Student: The binder covers a surface of helix, loops and a little strand on the bacterial small ribosomal subunit protein uS4.

The target sequence is: MQLREKQKLKRMYGVLEKQFRKYFAEAERRRGNTGETLIQLLESRLDNVVYRMGFGSTRAEARQLVNHRAIELNGHTADIASMLVKAGDVISIREKAKAQLRIRESLDLATGQGLPQWVEVDTNKLAGTFKQAPDRADVARDVNESMVVELYSR

The starting binder is: MKFEFESDEQAKEFIAELHLRTIGNGGFGNIPTGYEPDASPEEIVQEIYDNLSDEEKAIFEKIFEEFMAEQ

How do they meet?

Tutor: The binder's first helix lies across target Lys22, Tyr23, Glu26 and the stretch from Asp79 to Leu84. The following loop reaches target Arg30, Arg69 and Leu73, and the third helix also meets Lys22. All structures and binding effects here are inferred by computation, not observed.

Student: What does Gly24 to Gln do in the binder's loop?

Tutor: It is predicted to destabilize the complex. Gly24 only grazes target Arg30, and the variant has no reliable pose, so lost contacts cannot explain the result.

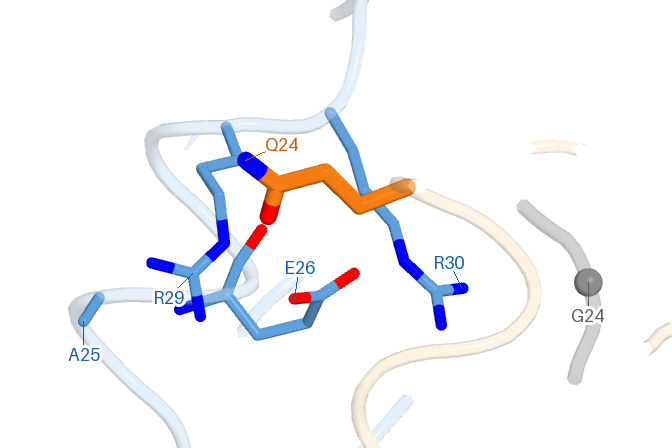
Gly24 to Gln is overlaid on the earlier pose near target Glu26 and Arg30, with the old side chain gray, the new orange and target residues blue. Throughout, dashed lines are the polar contacts of just the one model drawn; the discussion ignores those that don't recur across predictions.

Student: And Glu36 to Leu, further along that loop?

Tutor: That variant is predicted to bind much more weakly. Glu36 has no steady partner on the target, and the Leu version cannot be placed with confidence, so the cause is unclear.

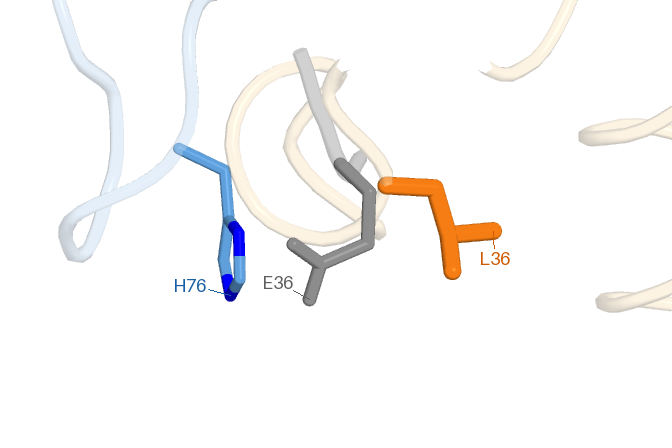
Glu36 to Leu is overlaid on the earlier pose beside target His76.

Student: What about Leu20 to Thr in the first helix?

Tutor: It is predicted to destabilize the complex greatly. Leu20 rests against target Lys22, Tyr23, Glu26, Leu41 and Leu84, and its backbone hydrogen-bonds to Arg30. No dependable pose emerges with Thr, which is probably too short and polar to fill that site.

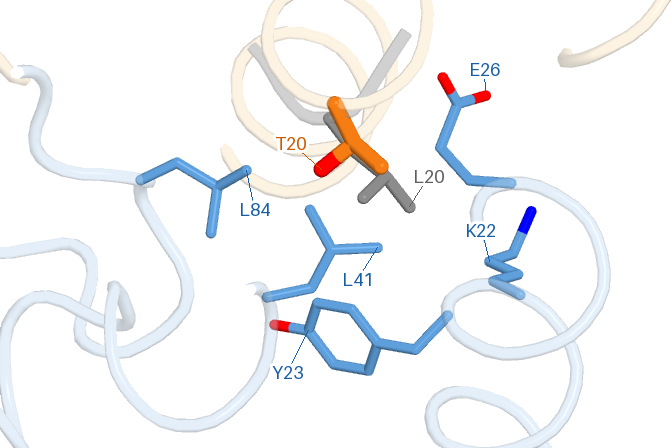
Leu20 to Thr is overlaid on the earlier pose among target Lys22, Tyr23, Glu26, Leu41 and Leu84.

Student: How does Tyr35 to Val fare with Glu36 to Asp?

Tutor: The pair is predicted to bind more weakly. In this loop, Tyr35 just brushes target His76 and Thr77, while Glu36 holds nothing steadily. The variant's pose is uncertain, and neither mutation can be singled out.

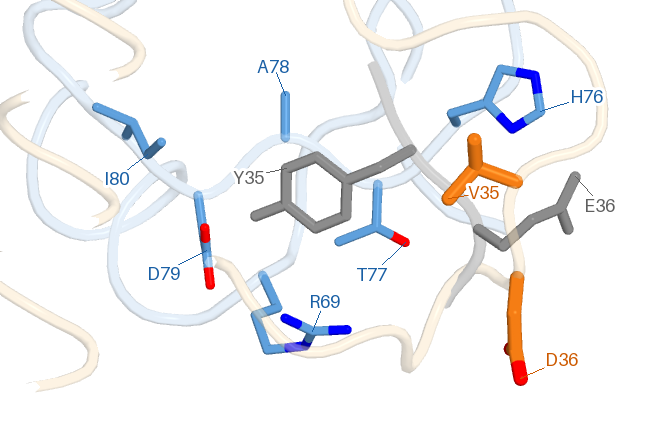
Tyr35 to Val and Glu36 to Asp are overlaid on the earlier pose near target Arg69, His76 and Thr77.

Student: Suppose the first helix takes Leu20 to Tyr and Arg21 to Glu?

Tutor: Much weaker binding is predicted, with no trustworthy pose. Arg21 forms a salt bridge with target Glu26, although it also lies against the like-charged Arg29. Glu could turn that bridge into repulsion, and Tyr may be too bulky for Leu20's site; either could be responsible.

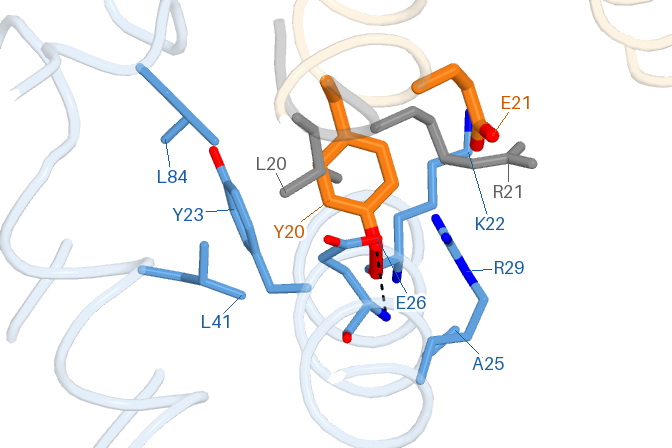
Leu20 to Tyr and Arg21 to Glu are shown with target Tyr23, Glu26, Arg29 and Leu84.

Student: What of Glu17 to Gln, Arg21 to Glu, Asn25 to Arg and Tyr35 to Phe together?

Tutor: They are predicted to destabilize the complex severely. Binder Glu17 pairs with target Lys22, and Arg21 and Asn25 both engage target Glu26, whereas Tyr35 contributes little contact. Disturbing those polar pairings is a plausible cause, but there is no reliable pose to check.

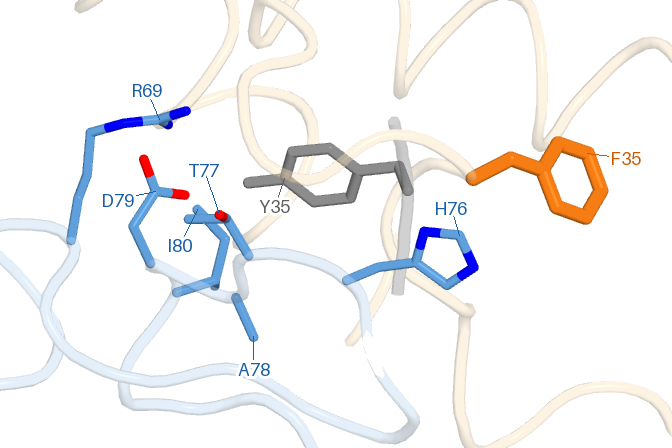
Tyr35 to Phe is shown near target His76 and Thr77.

Student: And Thr33 to Trp in the loop?

Tutor: This variant is predicted to bind far more weakly. Thr33 sits against target Leu73. A large indole ring may not fit there, though the variant's placement is too uncertain to confirm a clash.

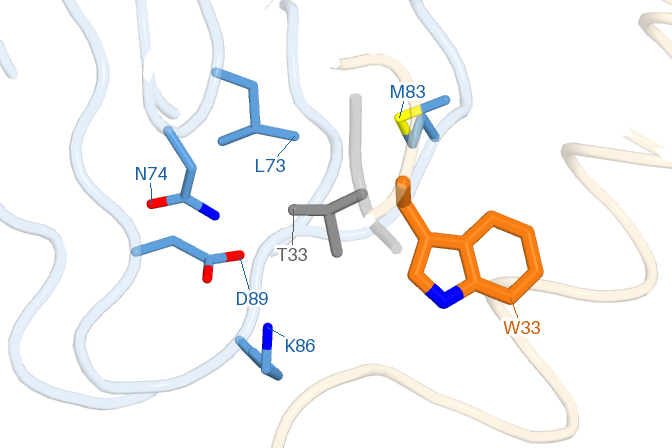
Thr33 to Trp is overlaid on the earlier pose near target Leu73, Met83 and Lys86.

Student: What happens with Ala16 to Leu plus Thr33 to Ala?

Tutor: The prediction is a strongly destabilized complex, without a settled pose. Ala16, in the first helix, touches target Ser82. Leu might crowd that spot, while Ala at position 33 offers less to target Leu73. Their effects cannot be separated.

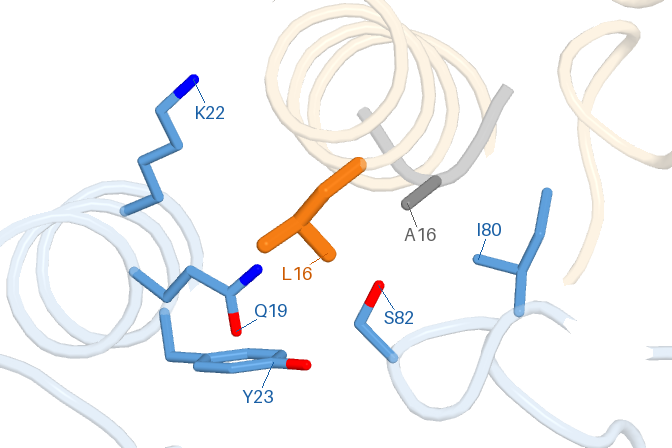
Ala16 to Leu is shown with target Gln19, Lys22, Tyr23, Ile80 and Ser82.

Student: How about Thr33 to Ser with Glu36 to Ile?

Tutor: That is predicted to bind more weakly. Ser33 trades target Leu73 for hydrogen bonds with Asp79, and Ile36, like Glu, has no steady partner. Binder Pro32 and Gly34 gain contacts along target His76 to Ala78, but the binder loses hydrogen bonds to Arg30, Glu26 and Arg69. The gains apparently fail to cover the losses.

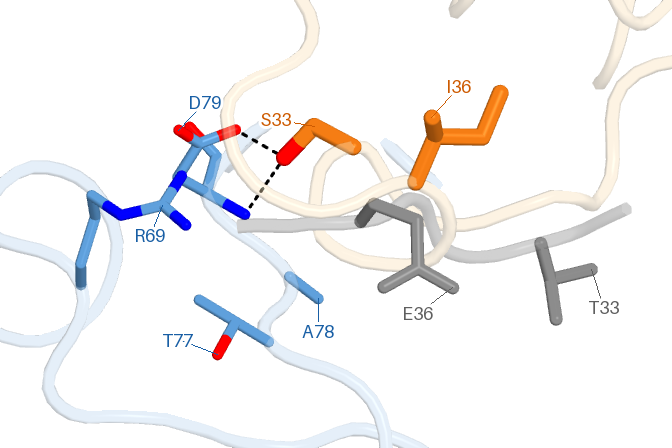
Thr33 to Ser and Glu36 to Ile are shown near target Arg69, Thr77 and Asp79, with the old binder overlaid on the new pose.

Student: And Ala16 to Ser alone?

Tutor: Predicted binding is essentially unchanged. Ser hydrogen-bonds to target Ser82, where Ala simply packs. The new bond may only repay the cost of taking the hydroxyl out of water. The starting design remains the current lead.

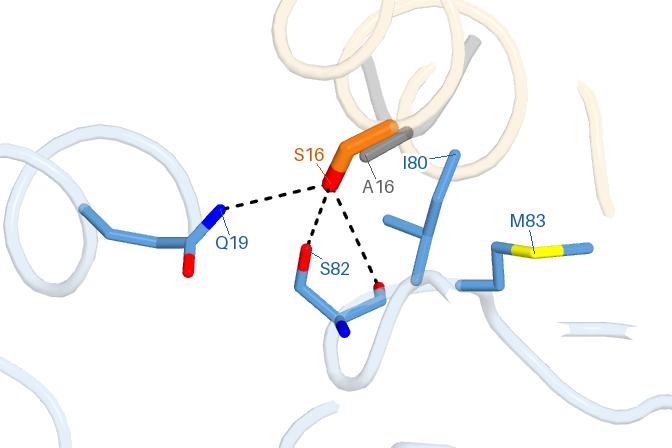
Ala16 to Ser is shown beside target Ser82 and Met83.

Student: What does Glu70 to Phe do in the third helix?

Tutor: It is predicted to destabilize the complex. Glu70 forms a salt bridge with target Lys22, which Phe cannot make. That loss is a likely cause, although the variant's pose is unresolved.

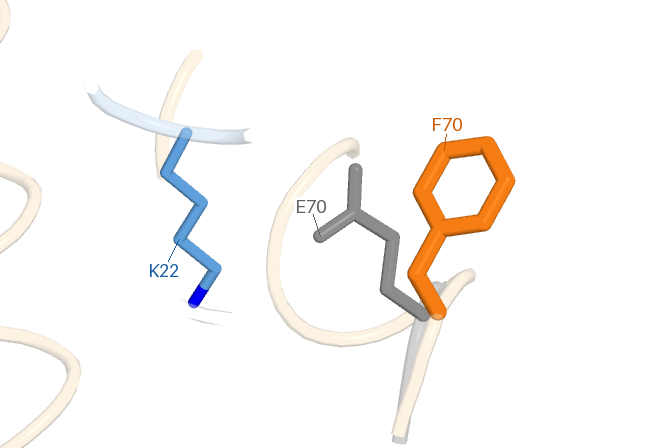
Glu70 to Phe is shown beside target Lys22.

Student: What about Ile23 to Ser with Glu47 to Tyr?

Tutor: This variant is predicted to bind more tightly and becomes the current lead. In the loop, Ile23 lies against target Leu84 and Lys86, with a backbone hydrogen bond to Arg30. Ser gives up that packing but hydrogen-bonds to Arg30, an exposed partner that may suit a polar group. Position 47, in the second helix, has no steady target contact either way. Binder Arg21 also loses its packing with target Arg29, and Asn25 its bond to target Glu26, so the contacts leave the gain largely unexplained.

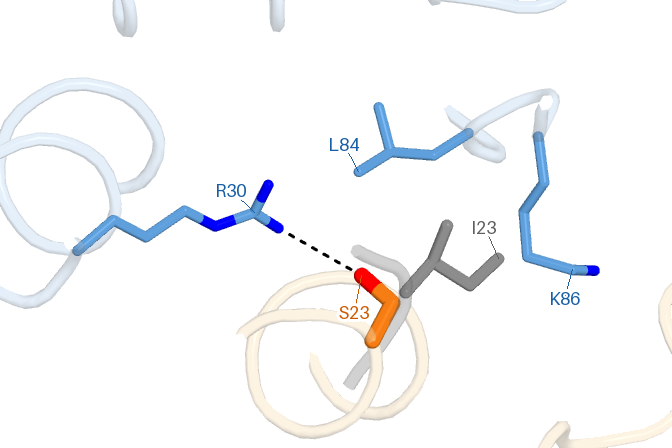
Ile23 to Ser is shown with target Arg30, Leu84 and Lys86.

Student: On that lead, what do Ala16 to Leu, Gly24 to Ser, Asn30 to Tyr and Glu36 to Lys do?

Tutor: Together they are predicted to destabilize the complex. Leu16 reaches beyond target Ser82 to Gln19, Lys22 and Tyr23. Tyr30 keeps target Lys86 and adds Leu73, Asn74 and Asp89. Ser24 holds nothing, and Lys36 lacks the hydrogen bond Glu36 makes to target His76 in this lead. The pose shifts and binder Lys12 loses its salt bridge to target Asp79, so the larger side chains may gain contacts at the expense of overall fit.

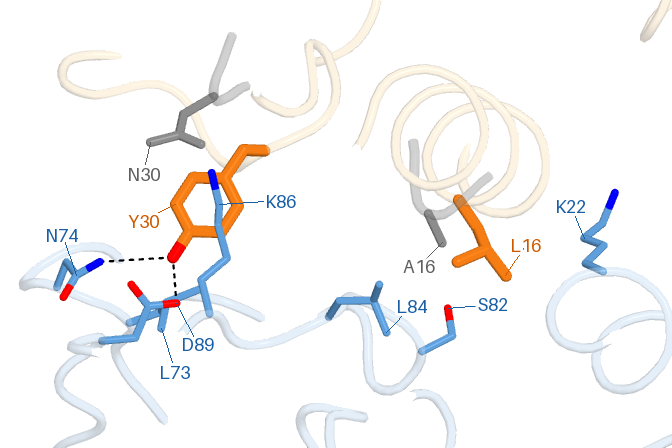
Ala16 to Leu and Asn30 to Tyr are shown with target Lys22, Leu73, Ser82, Lys86 and Asp89.

Student: And Asn30 to His by itself?

Tutor: Weaker binding is predicted. Asn30 packs against target Lys86, which His hardly reaches. Binder Thr33 also leaves target Leu73, as it and Tyr35 bond to His76. Asn may seat this loop better than a ring does.

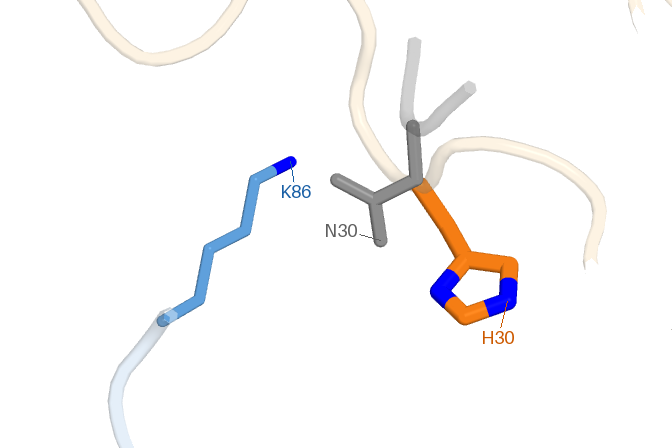
Asn30 to His is shown beside target Lys86.

Student: How does Ile15 to Arg fare in the first helix?

Tutor: It is predicted to stabilize the complex, giving a new current lead. Ile touches target Ile80, while Arg spans Ile80 and Met83, presumably using its long hydrocarbon stem. Binder His19 gains a hydrogen bond to the backbone of target Leu84, although Thr33 loses target Leu73.

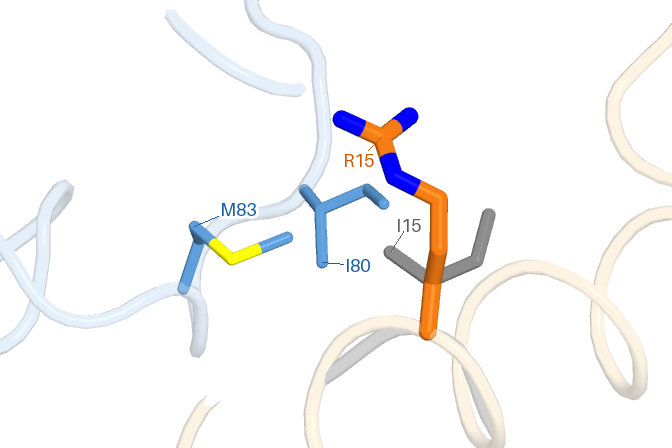
Ile15 to Arg is shown against target Ile80 and Met83.

Student: What about Lys12 to Leu, His19 to Arg, Gly29 to Pro and Tyr35 to Glu?

Tutor: That combination is predicted to bind much more weakly. Leu12 keeps target Ile80 but forfeits the salt bridge to Asp79. Arg19 retains His19's contacts and pairs with target Asp89, yet approaches the positive Lys86. Likewise, Glu35 pairs with target Arg69 but nears the negative Asp79. Pro29 loses a faint touch on target Met83, and binder Arg15 lets go of it too. Repulsion and lost contacts may outweigh the new bridges.

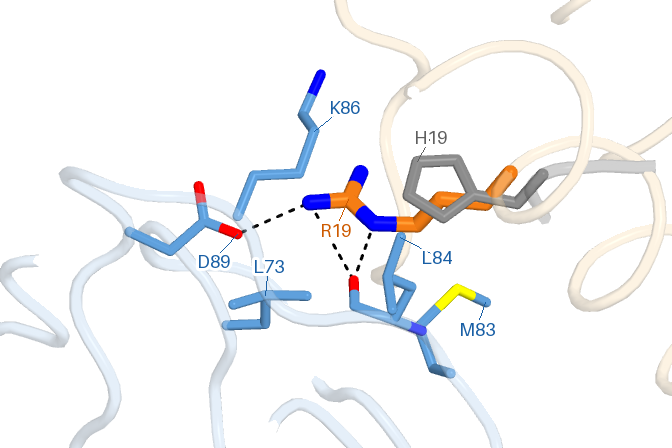
His19 to Arg is shown with target Met83, Leu84, Lys86 and Asp89.

Student: And Arg15 to Ile, Leu20 to Met, Gly24 to Lys and Glu36 to Leu?

Tutor: The set is predicted to stabilize the complex and is carried forward as the current lead. Ile15 touches target Ile80 but not Met83. Met20, flexible and hydrophobic, keeps target Tyr23, Glu26 and Leu84 while releasing Lys22 and Leu41. Lys24 and Leu36 have no steady partners. Elsewhere, binder His19 loses its bond to target Leu84, Asn30 bonds to target Lys86, and Pro32 settles against target Leu73 and His76.

A better-seated loop may be the reason, but no single mutation can be credited. Background seems to matter, since Glu36 to Leu alone is predicted to weaken the starting design greatly.

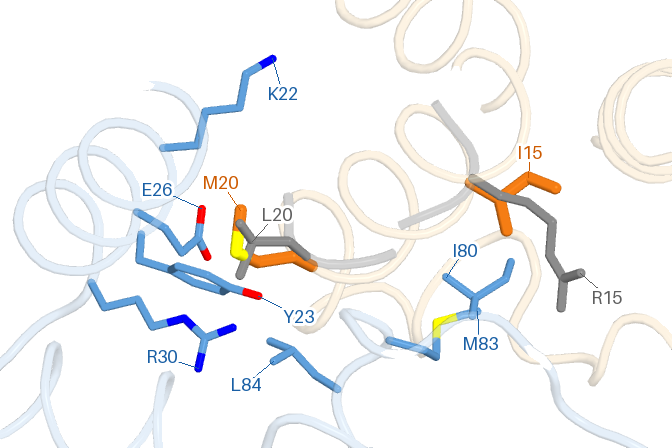
Leu20 to Met and Arg15 to Ile are shown with target Tyr23, Glu26, Ile80, Met83 and Leu84.

Student: What comes of Glu13 to Ile, Glu17 to Gln, Gly29 to Ser and Glu70 to Asp?

Tutor: A large destabilization is predicted, and the pose is uncertain. Binder Glu13 pairs with target Lys18, and Glu17 and Glu70 with target Lys22; Gly29 only skims target Met83. Neutralizing the first two and shortening the third probably undermines the hold on those lysines.

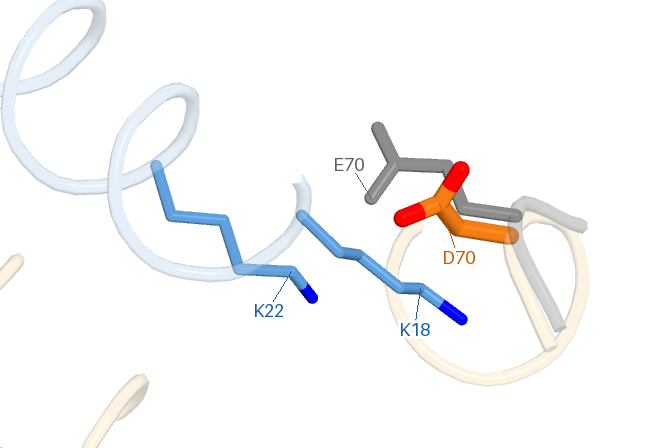
Glu70 to Asp is shown near target Lys18 and Lys22.

Student: And Lys12 to Phe with Glu17 to Arg?

Tutor: This variant is predicted to bind far more weakly, with no credible pose. Phe cannot replace Lys12's salt bridge to target Asp79, and Arg17 would put positive charge beside target Lys22. Either could account for it.

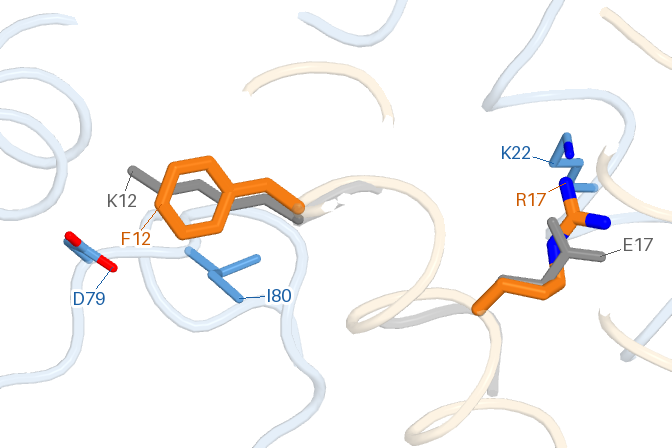
Lys12 to Phe and Glu17 to Arg are overlaid on the earlier pose near target Lys22, Asp79 and Ile80.

Student: Which design comes out best overall?

Tutor: The current lead, carrying Leu20 to Met, Ile23 to Ser, Gly24 to Lys, Glu36 to Leu and Glu47 to Tyr. It is predicted to bind far more tightly than the start, with a confidently modelled interface.

Its sequence is: MKFEFESDEQAKEFIAELHMRTSKNGGFGNIPTGYLPDASPEEIVQYIYDNLSDEEKAIFEKIFEEFMAEQ

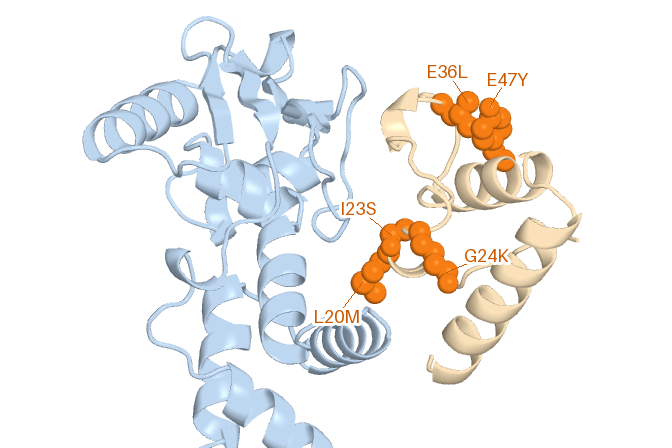
The whole final complex is shown with the target pale blue, the binder pale orange and side chains differing from the start as orange spheres.

Student: So what does this target want from a binder?

Tutor: The predictions favor a helix with matched charges around a hydrophobic center. Binder Lys12 pairs with target Asp79, Glu13 with target Lys18, and Glu17 and Glu70 with target Lys22. Leu or Met at position 20 covers target Tyr23 and Leu84. Position 15 needs hydrocarbon against target Ile80, from Ile or Arg, and His19 lies over target Met83 and Leu84. Small Ala or Ser suits position 16, facing target Ser82.

In the loop, they favor compact polar residues: Ser23 for target Arg30, Asn30 for target Lys86 and Thr33 for target Asp79. Pro32 and the Gly34 backbone hold the target's His76 to Ala78 stretch.

They disfavor Thr at position 20, Trp at 33, His at 30 and Phe at 70. Removing or reversing the helix's paired charges also looks costly, though that evidence comes from combined mutations.